Target, a DUF4440 domain-containing protein from Burkholderiaceae: MNEADVQQEVIRLEQARCRALIEADIGSLEKLVSDDVVHVHANGKTDDKAAYLSMVEKQIRFLEASRQELDVRVYGDAAIATGRLDQVIELKQTAQRINMHVMTTQVWVKRDAIWQQVSQSQCQIGGFDLDTQLVGNPRH

Starting antibody Fv: VH: EVQLVESGGGLVQPGGSLRLSCAASGFTIENAFMHWVRQAPGKGLEWVASIVALLGYSYYADSVKGRFTISADTSKNTAYLQMNSLRAEDTAVYYCARSQGLGLAYWGQGTLVTVSS VL: DIQMTQSPSSLSASVGDRVTITCRASQRDRGNNVLAWYQQKPGKAPKLLIYSNDKRASGVPSRFSGSRSGTDFTLTISSLQPEDFATYYCQQITKGFIITFGQGTKVEIK

Co-folded model of the target and the binder:
């Protein structure tokens, strides 16, 4: 696989991760993130794989997760993806919705011909916003 | 049943410190918006601070920024308000509250903090 | 940020009267304001009555309603009952998570 093919594959995998978040597809997420993943939230809180999957399954509904541009740099069997991620989440327990805008840096590693995410760090772009749309008005 | 029980209030001198606790039951504090709201004797309600522990973000009223810290210990299902550099105008009943949607639907009984010489 | 001006500061009314309390936001919060209303009896914690401008909280009698016109928000008690003696507060939350309460309105039963 040449460098451009790796870049396209990592972009495809990140888009699949965003779709899996929206669909709450835990099986796909289990394949996309490594067993040793470290997921760092914008405030510095870290999650391992079990905590990350539990968050998606039990605590947060992802209503939107989108990438504008994703810059992928390839270093052999590792790739670093940097770009903006825009998300709308809902806290399942309380039905509060939050608009989140972050810059992410991700590390993807190829092991046994399979690329998996081993790290993601988020940096907040401005403040997060409370979604004040009235309940029952889905976002389009 | 959702319950919030505040504790840790008392008498303290100006410049002193107190830590308030809000023990929660009937829900998991980690993925809730938790708030502290205070009421000075004979006065109205004043928001103090909020936290969403799952996201790790905290918000403060201007009157308490730099002096107060809201936190949560999810293993104890408890929110805290660390109050430093206390002033006479911080004298109030301090309520813990939890959001439901865009309203503060659940409240504790309050704990009294008195700051005086 | 956004100030909430509540009026009147107090009122007296008879059982069965229609009571109206008004809250004015000093400005819109990026095109919208979202208000809640609370009832507080002496020595008790506040109780949520109305959220999202006009939605009644669980267990709140239908005589309580909220409405909005621009930056003016109204709590109406359609037929005042003896148990409605209390102080009422409006409250806004901004998109930036800032919470502001009105000064309160004391309702006394004649």
């Amino acid at each position: 696989m040449n460098e451009a093919d790796v870049q396209q594959e990592v972009i495809r995998l990140e888009q699949a991760r965003c779709r899996a978040l929206i669909e709450a597809d835990i099986g796909s997420l289990e394949k996309l993130v490594s067993d040793d993943v470290v997921h760092v939230h914008a405030n510095g809180k870290t999650d391992d794989k079990a905590a990350y999957l539990s968050m998606v399954e039990k605590q947060i509904r992802f209503l939107e997760a989108s990438r504008q541009e994703l810059d992928v740099r390839v270093y052999g069997d590792a790739a670093i993806a940097t770009g903006r991620l825009d998300q709308v989440i809902e806290l399942k327990q309380t039905a509060q919705r939050i608009n989140m805008h972050v810059m992410t840096t991700q590390v993807w590693v190829k092991r046994d011909a399979i690329w998996q995410q081993v790290s993601q760090s988020q940096c907040q772009i401005g403040g997060f916003d409370l979604d004040t749309q009235l309940v029952g008005n889905p976002r389009h | 049943e959702v319950q919030l029980v505040e504790s840790g209030g008392g008498l303290v001198q100006p410049g002193g410190s107190l830590r308030l606790s809000c023990a929660a039951s009937g829900f998991t504090i980690e993925n809730a918006f938790m708030h502290w709201v205070r009421q000075a004797p004979g006065k109205g309600l004043e928001w103090v601070a909020s936290i969403v522990a799952l996201l790790g973000y905290s918000y403060y009223a201007d009157s308490v920024k730099g002096r107060f810290t809201i936190s949560a210990d999810t293993s104890k299902n408890t929110a805290y308000l660390q109050m430093n550099s206390l002033r006479a105008e911080d004298t109030a009943v301090y309520y813990c509250a939890r959001s439901q949607g865009l309203g503060l639907a659940y409240w504790g009984q309050g704990t009294l903090v008195t700051v005086s010489s | 940020d956004i100030q909430m001006t509540q009026s009147p500061s107090s009122l007296s009314a008879s059982v069965g009267d229609r009571v109206t309390i008004t809250c004015r936001a000093s400005q819109r919060d990026r095109g919208n304001n979202v208000l809640a209303w609370y009832q507080q009896k002496p020595g008790k914690a506040p109780k949520l009555l109305i959220y999202s401008n006009d939605k009644r909280a669980s267990g709140v009698p239908s005589r309580f309603s909220g409405s909005r016109s621009g930056t003016d928000f109204t709590l109406t008690i359609s037929s005042l009952q003896p148990e409605d003696f209390a102080t009422y507060y409006c409250q806004q939350i901004t998109k930036g998570f800032i919470i502001t309460f009105g000064q309160g309105t004391k309702v006394e039963i004649k």

The site combined nonpolar target residues (Ile60, Ile89, Leu91, Ile98), a polar loop at Gln93 and Thr94, and a mixed loop from Gly126 to Thr132. Antibody residues are marked VH or VL and numbered sequentially along each chain; unmarked residues are the target's. All structures and effects were computed, not measured by experiment. The baseline means the best design so far.

## Candidate 1: CDR-H2 and L3

The replacements were VH Val52 to Gly and VL Phe97 to Arg. The valine had grazed Leu91, while the phenylalanine lay against Ile98, Phe128, Asp129 and Leu130. Their predicted effect was to weaken binding greatly, and the starting design stayed. No reliable complex emerged. Putting a charge into a largely nonpolar contact may have been costly, as may glycine's flexibility.

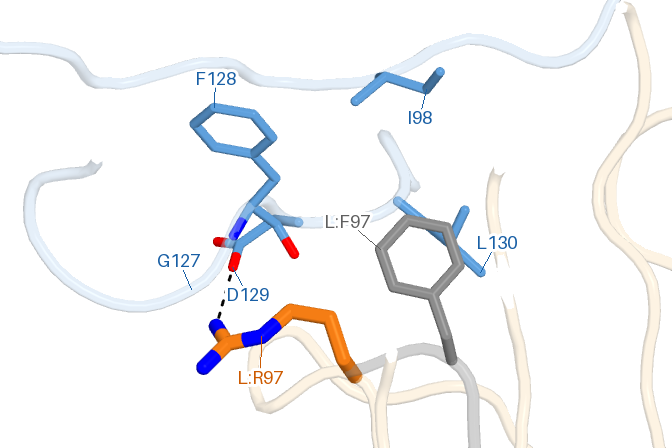
VL Phe97 to Arg near Ile98, Phe128 and Leu130, with the old side chain gray, the new orange and target residues blue. These views use one predicted model apiece and draw its polar contacts as dashes; the description keeps to bonds found in a majority of the models.

## Candidate 2: CDR-H1, H2 and H3

VH Asn31 went to Ser, VH Tyr57 to Ala and VH Gly101 to Tyr. The asparagine had hydrogen-bonded to Gln93, the tyrosine had touched Ala42, Gln124 and Phe128, and the glycine's backbone had bonded to Thr94 and Gln96. Relative to the baseline, this candidate was predicted to bind better, and it took over. VH Ser31 kept its bond, while VH Ala57 lost steady contact. VH Tyr101 retained the backbone bonds and added packing against Ala95 and Pro138, a plausible source of the gain.

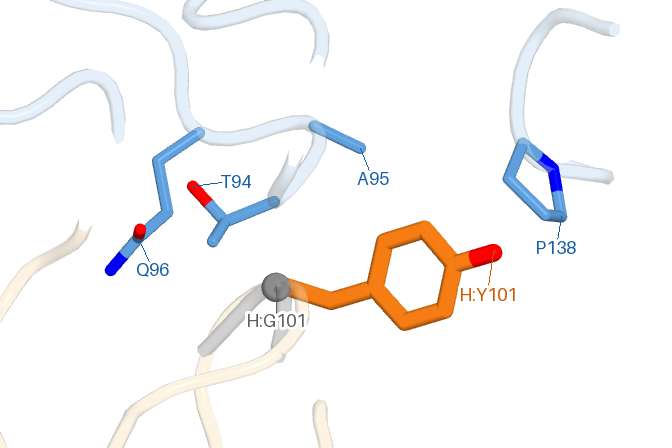
VH Gly101 to Tyr beside Thr94, Ala95, Gln96 and Pro138.

## Candidate 3: CDR-H1, H3 and L3

VH Ala32 became Ile and VH Ser99 became Phe, both previously skimming Thr94. VH Leu102 became Asn and VL Phe97 became Met, both previously against Leu130. With these replacements, the modelled binder held the target less firmly, so they were dropped. The larger side chains gained packing, but the pose shifted. VH Asn102 traded Leu130 for a hydrogen bond to Gln96, and VL Met97 missed Ile98. Lost nonpolar contact may have outweighed the additions.

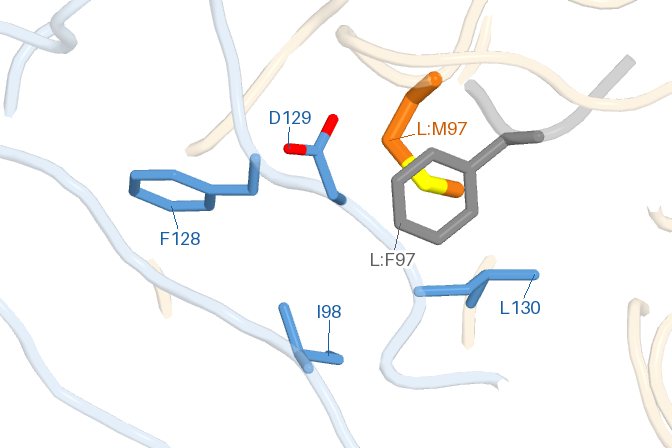
VL Phe97 to Met beside Ile98, Phe128, Asp129 and Leu130.

## Candidate 4: CDR-H2 and L3

VH Ser58 went to Glu and VL Gly96 to Lys, at positions without steady target contact. The predicted outcome for engagement was an improvement, and both were kept. VL Lys96 hydrogen-bonded to the Gly126 backbone and formed a salt bridge with Asp129, which VL Arg30 relinquished. Since VH Glu58 made no lasting contact, the lysine seemed the likelier contributor.

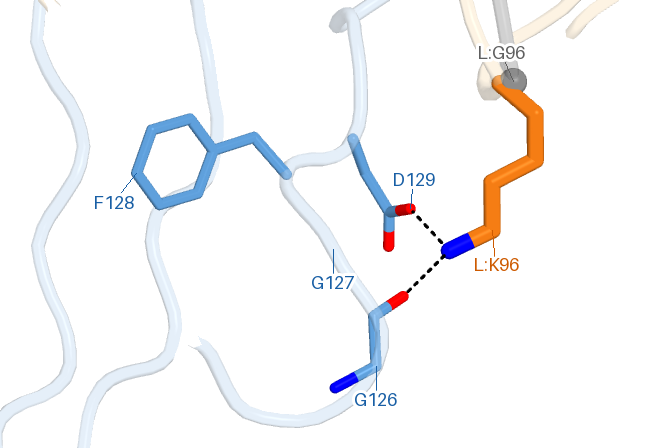
VL Gly96 to Lys near Gly126 and Asp129.

## Candidate 5: CDR-H1, H2 and H3

In VH, Phe33 (against Gln96) became Thr, Ala53 (near Lys45) became Ile, Tyr101 (against Ala95 and Pro138) became Phe, and Leu102 (against Leu130 and Thr132) became Phe. The set was predicted to weaken binding greatly and was discarded. VH Phe101 lost Pro138 and VH Ile53 only brushed Asn43, yet VH Thr33 gained a hydrogen bond to Gln96 and VH Phe102 added Asp131. These contacts did not explain so large a loss.

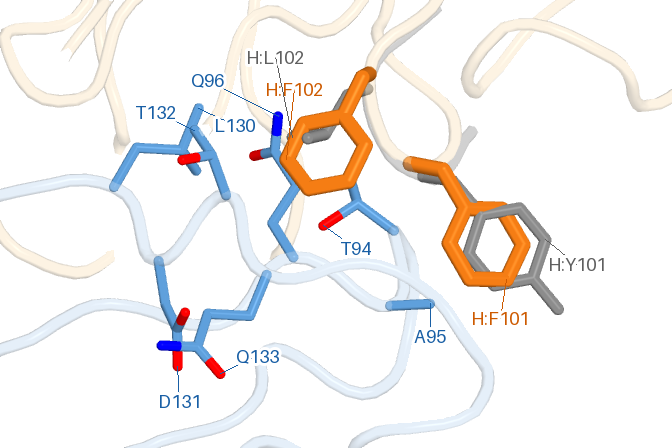
VH Tyr101 to Phe and VH Leu102 to Phe near Thr94, Ala95, Leu130 and Thr132.

## Candidate 6: CDR-H1, H3 and L1

The replacements were VH Ala32 to Val, VH Phe33 to Ile, VH Ser99 to Leu and VL Gly31 to Asn. Only the phenylalanine, against Gln96, had made more than glancing contact. This candidate was expected to bind better than the baseline and replaced it. VH Val32 packed against Gln93 and Thr94, and VH Ile33 against Leu91; the other two contributed little contact. VH Glu58 now hydrogen-bonded to Asn43. A closer fit of the branched side chains may have offset the loss of VH Glu30's salt bridge to Lys45.

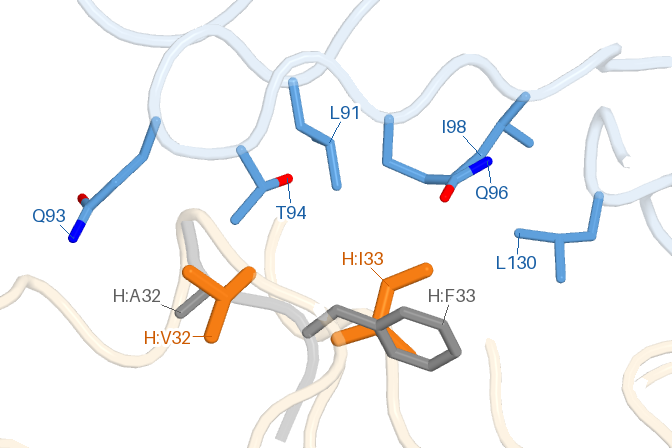
VH Phe33 to Ile and VH Ala32 to Val beside Leu91, Gln93 and Thr94.

## Candidate 7: CDR-H1 and H2

In VH, Glu30 went to Gly, Leu54 to Ile, Ala57 to Tyr and Glu58 to Ser. The glutamates had bonded to Gln59 and Asn43 respectively, the leucine had covered Met55, Gln59 and Ile60, and the alanine had touched Phe128. The resulting binder was predicted to hold less firmly and was set aside. VH Ile54 kept the same partners and VH Tyr57 gained contacts around Phe128, but both glutamate hydrogen bonds vanished, perhaps the greater cost.

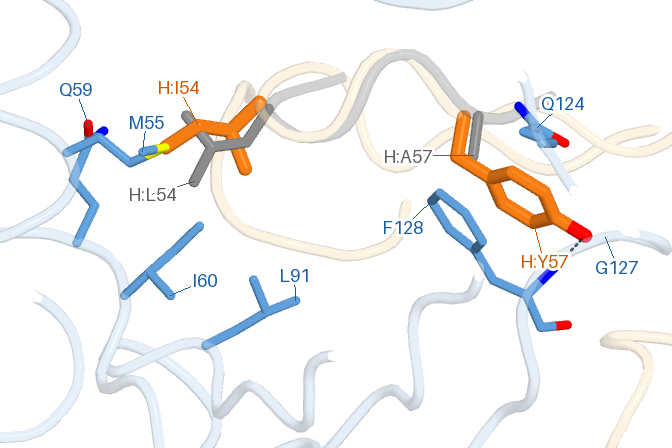
VH Leu54 to Ile and VH Ala57 to Tyr near Met55, Gln59, Ile60 and Phe128.

## Candidate 8: CDR-H2

VH Val52, against Ile98, became Ile; VH Ala53, barely reaching Lys45, became Trp; and VH Leu54, against Met55, Gln59 and Ile60, became Val. The computed outcome was improved engagement, making this the baseline. VH Ile52 switched to Leu91, VH Trp53 lay against Lys45, and VH Val54 kept the leucine's partners. An indole can cover lysine's hydrocarbon stem, which may have helped, though no replacement was tested alone.

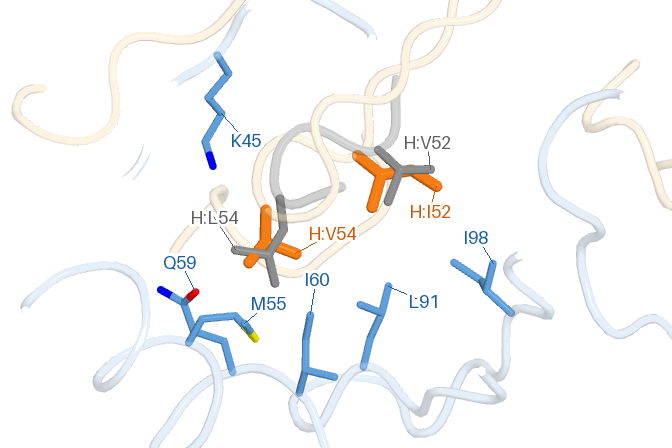
VH Leu54 to Val and VH Val52 to Ile near Met55, Ile60, Leu91 and Ile98.

## Candidate 9: CDR-H1, L1 and L3

VH Phe27 went to Met, VH Ser31 to Tyr, VL Asn33 to Tyr and VL Phe97 to Ile. The serine had bonded to Gln93 and VL Phe97 had spanned Ile98 and Phe128 through Leu130; the others made little or no contact. The predicted effect was weaker binding, and the baseline stood. VH Tyr31 gave up Gln93 while reaching Met55 and Ile60, VL Ile97 retained only Leu130, and VH Ile33 and Ile52 left Leu91. Thinner nonpolar packing was a plausible cause.

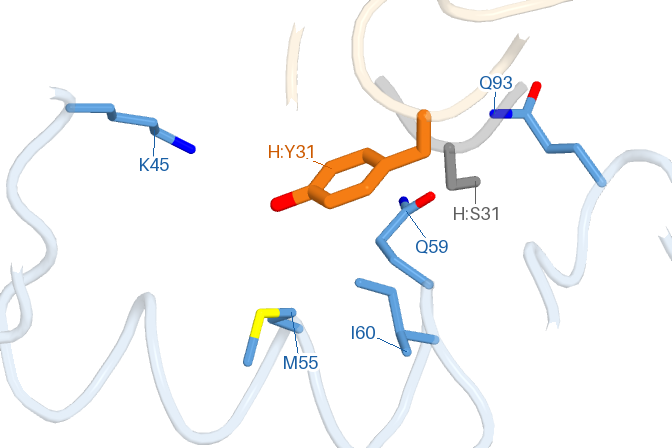
VH Ser31 to Tyr near Met55, Gln59, Ile60 and Gln93.

## Candidate 10: CDR-H2 and L3

VH Leu55 became Met, VH Gly56 became Leu, VH Tyr59 became Phe and VL Phe97 became Tyr. The leucine had nestled among Ile89, Ile98, Met100 and Phe128, beside VL Phe97's patch. The glycine had skirted His41, Asn43 and Lys45, and the tyrosine Phe128. Relative to the baseline, this candidate was predicted to bind far worse and was rejected. No dependable pose was found. Crowding at the former glycine or disturbed nonpolar packing could have been responsible.

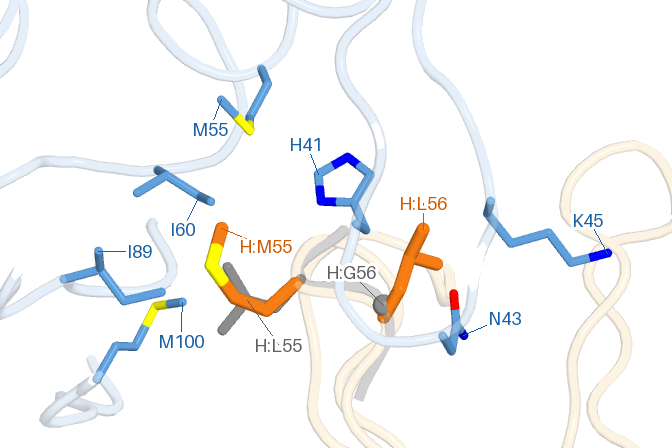
VH Leu55 to Met and VH Gly56 to Leu near His41, Asn43, Ile89 and Met100.

## Candidate 11: CDR-H1, H2 and L3

VH Glu30 (bonded to Gln59) went to Asp, VH Trp53 (against Lys45) to Pro, VL Lys96 (paired with Asp129) to Tyr, and VL Phe97 (spanning Ile98 and Phe128 through Leu130) to Met. With these, the modelled binder held about as firmly, and the baseline stayed. VH Asp30 kept its bond, but the proline and methionine made less contact. VL Tyr96 exchanged the salt bridge for packing against Gly126 and Gly127 and a backbone bond to Asp129. That and new hydrogen bonds from VH Gly56 and Tyr59 may have compensated.

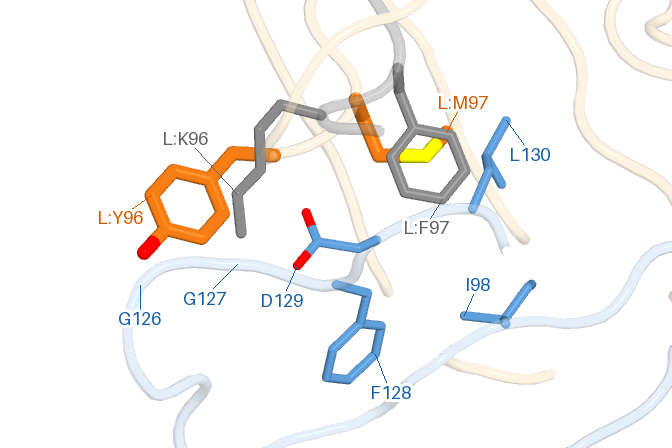
VL Lys96 to Tyr and VL Phe97 to Met near Gly126, Gly127, Asp129 and Leu130.

## Candidate 12: CDR-H2, L2 and L3

VH Glu58, bonded to Asn43, became Gln; VL Lys55, grazing Val135, became Ala; and VL Lys96, bonded to Gly126 and Asp129, became Arg. The predicted outcome was a loss of engagement, so none was kept. The glutamine and arginine preserved their predecessors' bonds, and the alanine lost only a marginal contact, leaving the result unexplained.

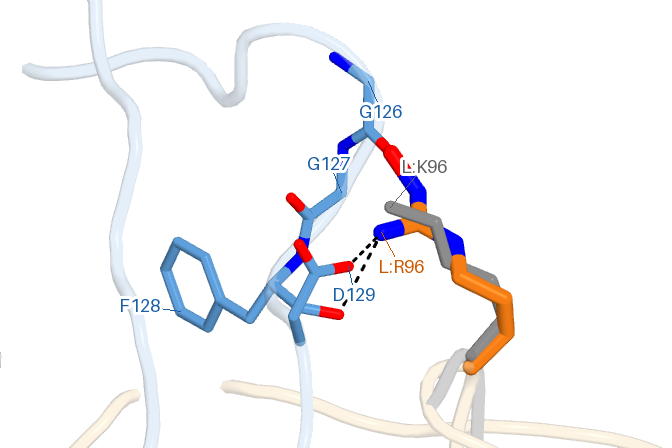
VL Lys96 to Arg beside Gly126, Gly127 and Asp129.

## Candidate 13: CDR-L3

VL Ile93 went to Val and VL Lys95 to Trp. Both had met Leu130, the first through packing and the second through a backbone hydrogen bond. The pair was predicted to leave binding about as it was and was not adopted. Both interactions survived, and the tryptophan added contact with Asp129. Backbone bonding needs no particular side chain, which may explain the tolerance.

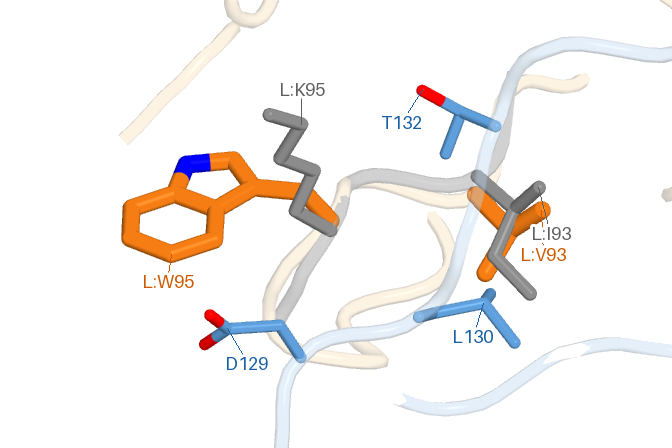
VL Lys95 to Trp and VL Ile93 to Val near Asp129, Leu130 and Thr132.

## Candidate 14: CDR-H2 and L2

VH Glu58, Asn43's partner, became Leu, while VL Asn53 became Glu and VL Asp54 became Met, neither having had steady contact. This candidate was expected to bind worse than the baseline, which remained. Leucine's side chain cannot hydrogen-bond and only brushed Asn43, and the VL replacements added just a faint touch on Leu134. The missing bond may have mattered, although keeping it had not sufficed in candidate 12.

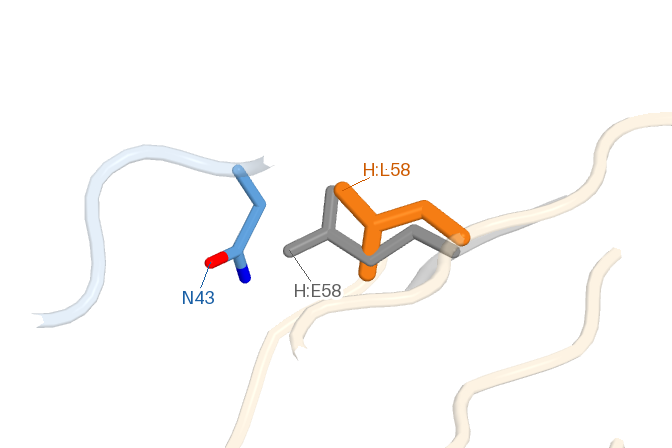
VH Glu58 to Leu beside Asn43.

## Candidate 15: CDR-H1, H2 and H3

In VH, Ser31 (bonded to Gln93) went to Gly, Leu55 (among Ile89, Ile98, Met100 and Phe128) to Arg, and Leu102 (against Leu130 and Thr132) to Asn. The binder was predicted to hold far less firmly, and the set was dropped. No credible complex was obtained, plausibly because charged and polar groups replaced two leucines facing largely nonpolar surfaces.

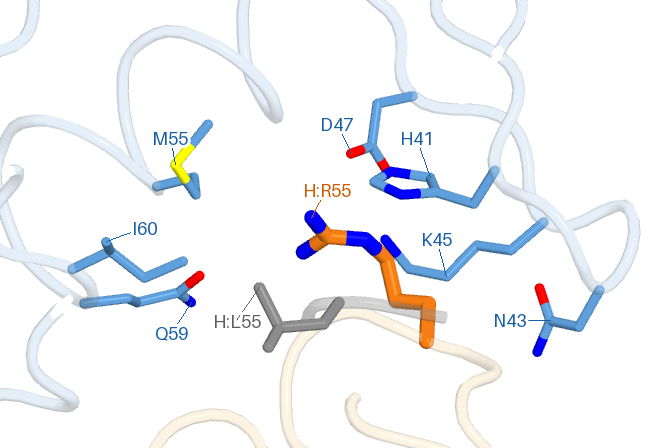
VH Leu55 to Arg, overlaid on the baseline's pose, near His41, Lys45, Met55 and Ile60.

## The design and its target

The best design was candidate 8, which also carried the replacements of candidates 2, 4 and 6. It had a confidently modelled interface and was predicted to bind far better than the start.

Its sequence: VH: EVQLVESGGGLVQPGGSLRLSCAASGFTIESVIMHWVRQAPGKGLEWVASIIWVLGAEYYADSVKGRFTISADTSKNTAYLQMNSLRAEDTAVYYCARLQYLGLAYWGQGTLVTVSS VL: DIQMTQSPSSLSASVGDRVTITCRASQRDRNNNVLAWYQQKPGKAPKLLIYSNDKRASGVPSRFSGSRSGTDFTLTISSLQPEDFATYYCQQITKKFIITFGQGTKVEIK

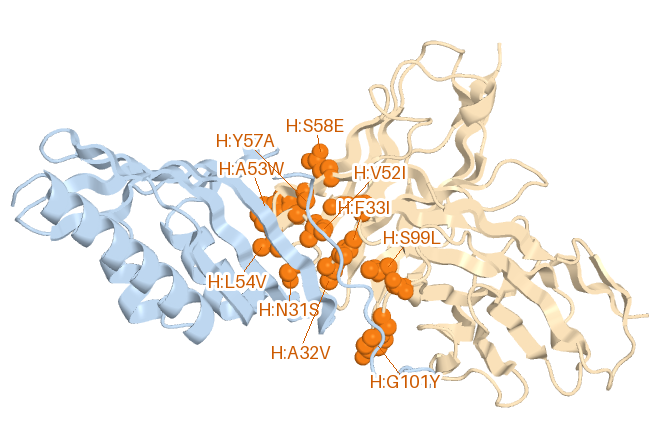
The whole final complex, with the target pale blue, the binder pale orange and side chains differing from the start as orange spheres.

Because replacements always came in groups, single-position preferences remained inferences. The predictions favored a nonpolar core: VH Leu55 and VL Phe97 against Ile98 and Phe128, and VH Leu102 against Leu130. No candidate altering these improved on its baseline. Around them, branched hydrophobic side chains suited VH 32 by Gln93 and Thr94, VH 33 and 52 by Leu91, and VH 54 by Met55 and Ile60.

At the polar rim, the predictions favored hydrogen-bonding partners for Gln59 (VH Glu30), Gln93 (VH Ser31) and Asn43 (VH Glu58). VH Trp53 against Lys45 and VL Lys96 at Asp129 fitted well but appeared replaceable. The changes to avoid, by these predictions, were charged or polar side chains in the core, bulk at VH Gly56, and removal of the rim's hydrogen bonds.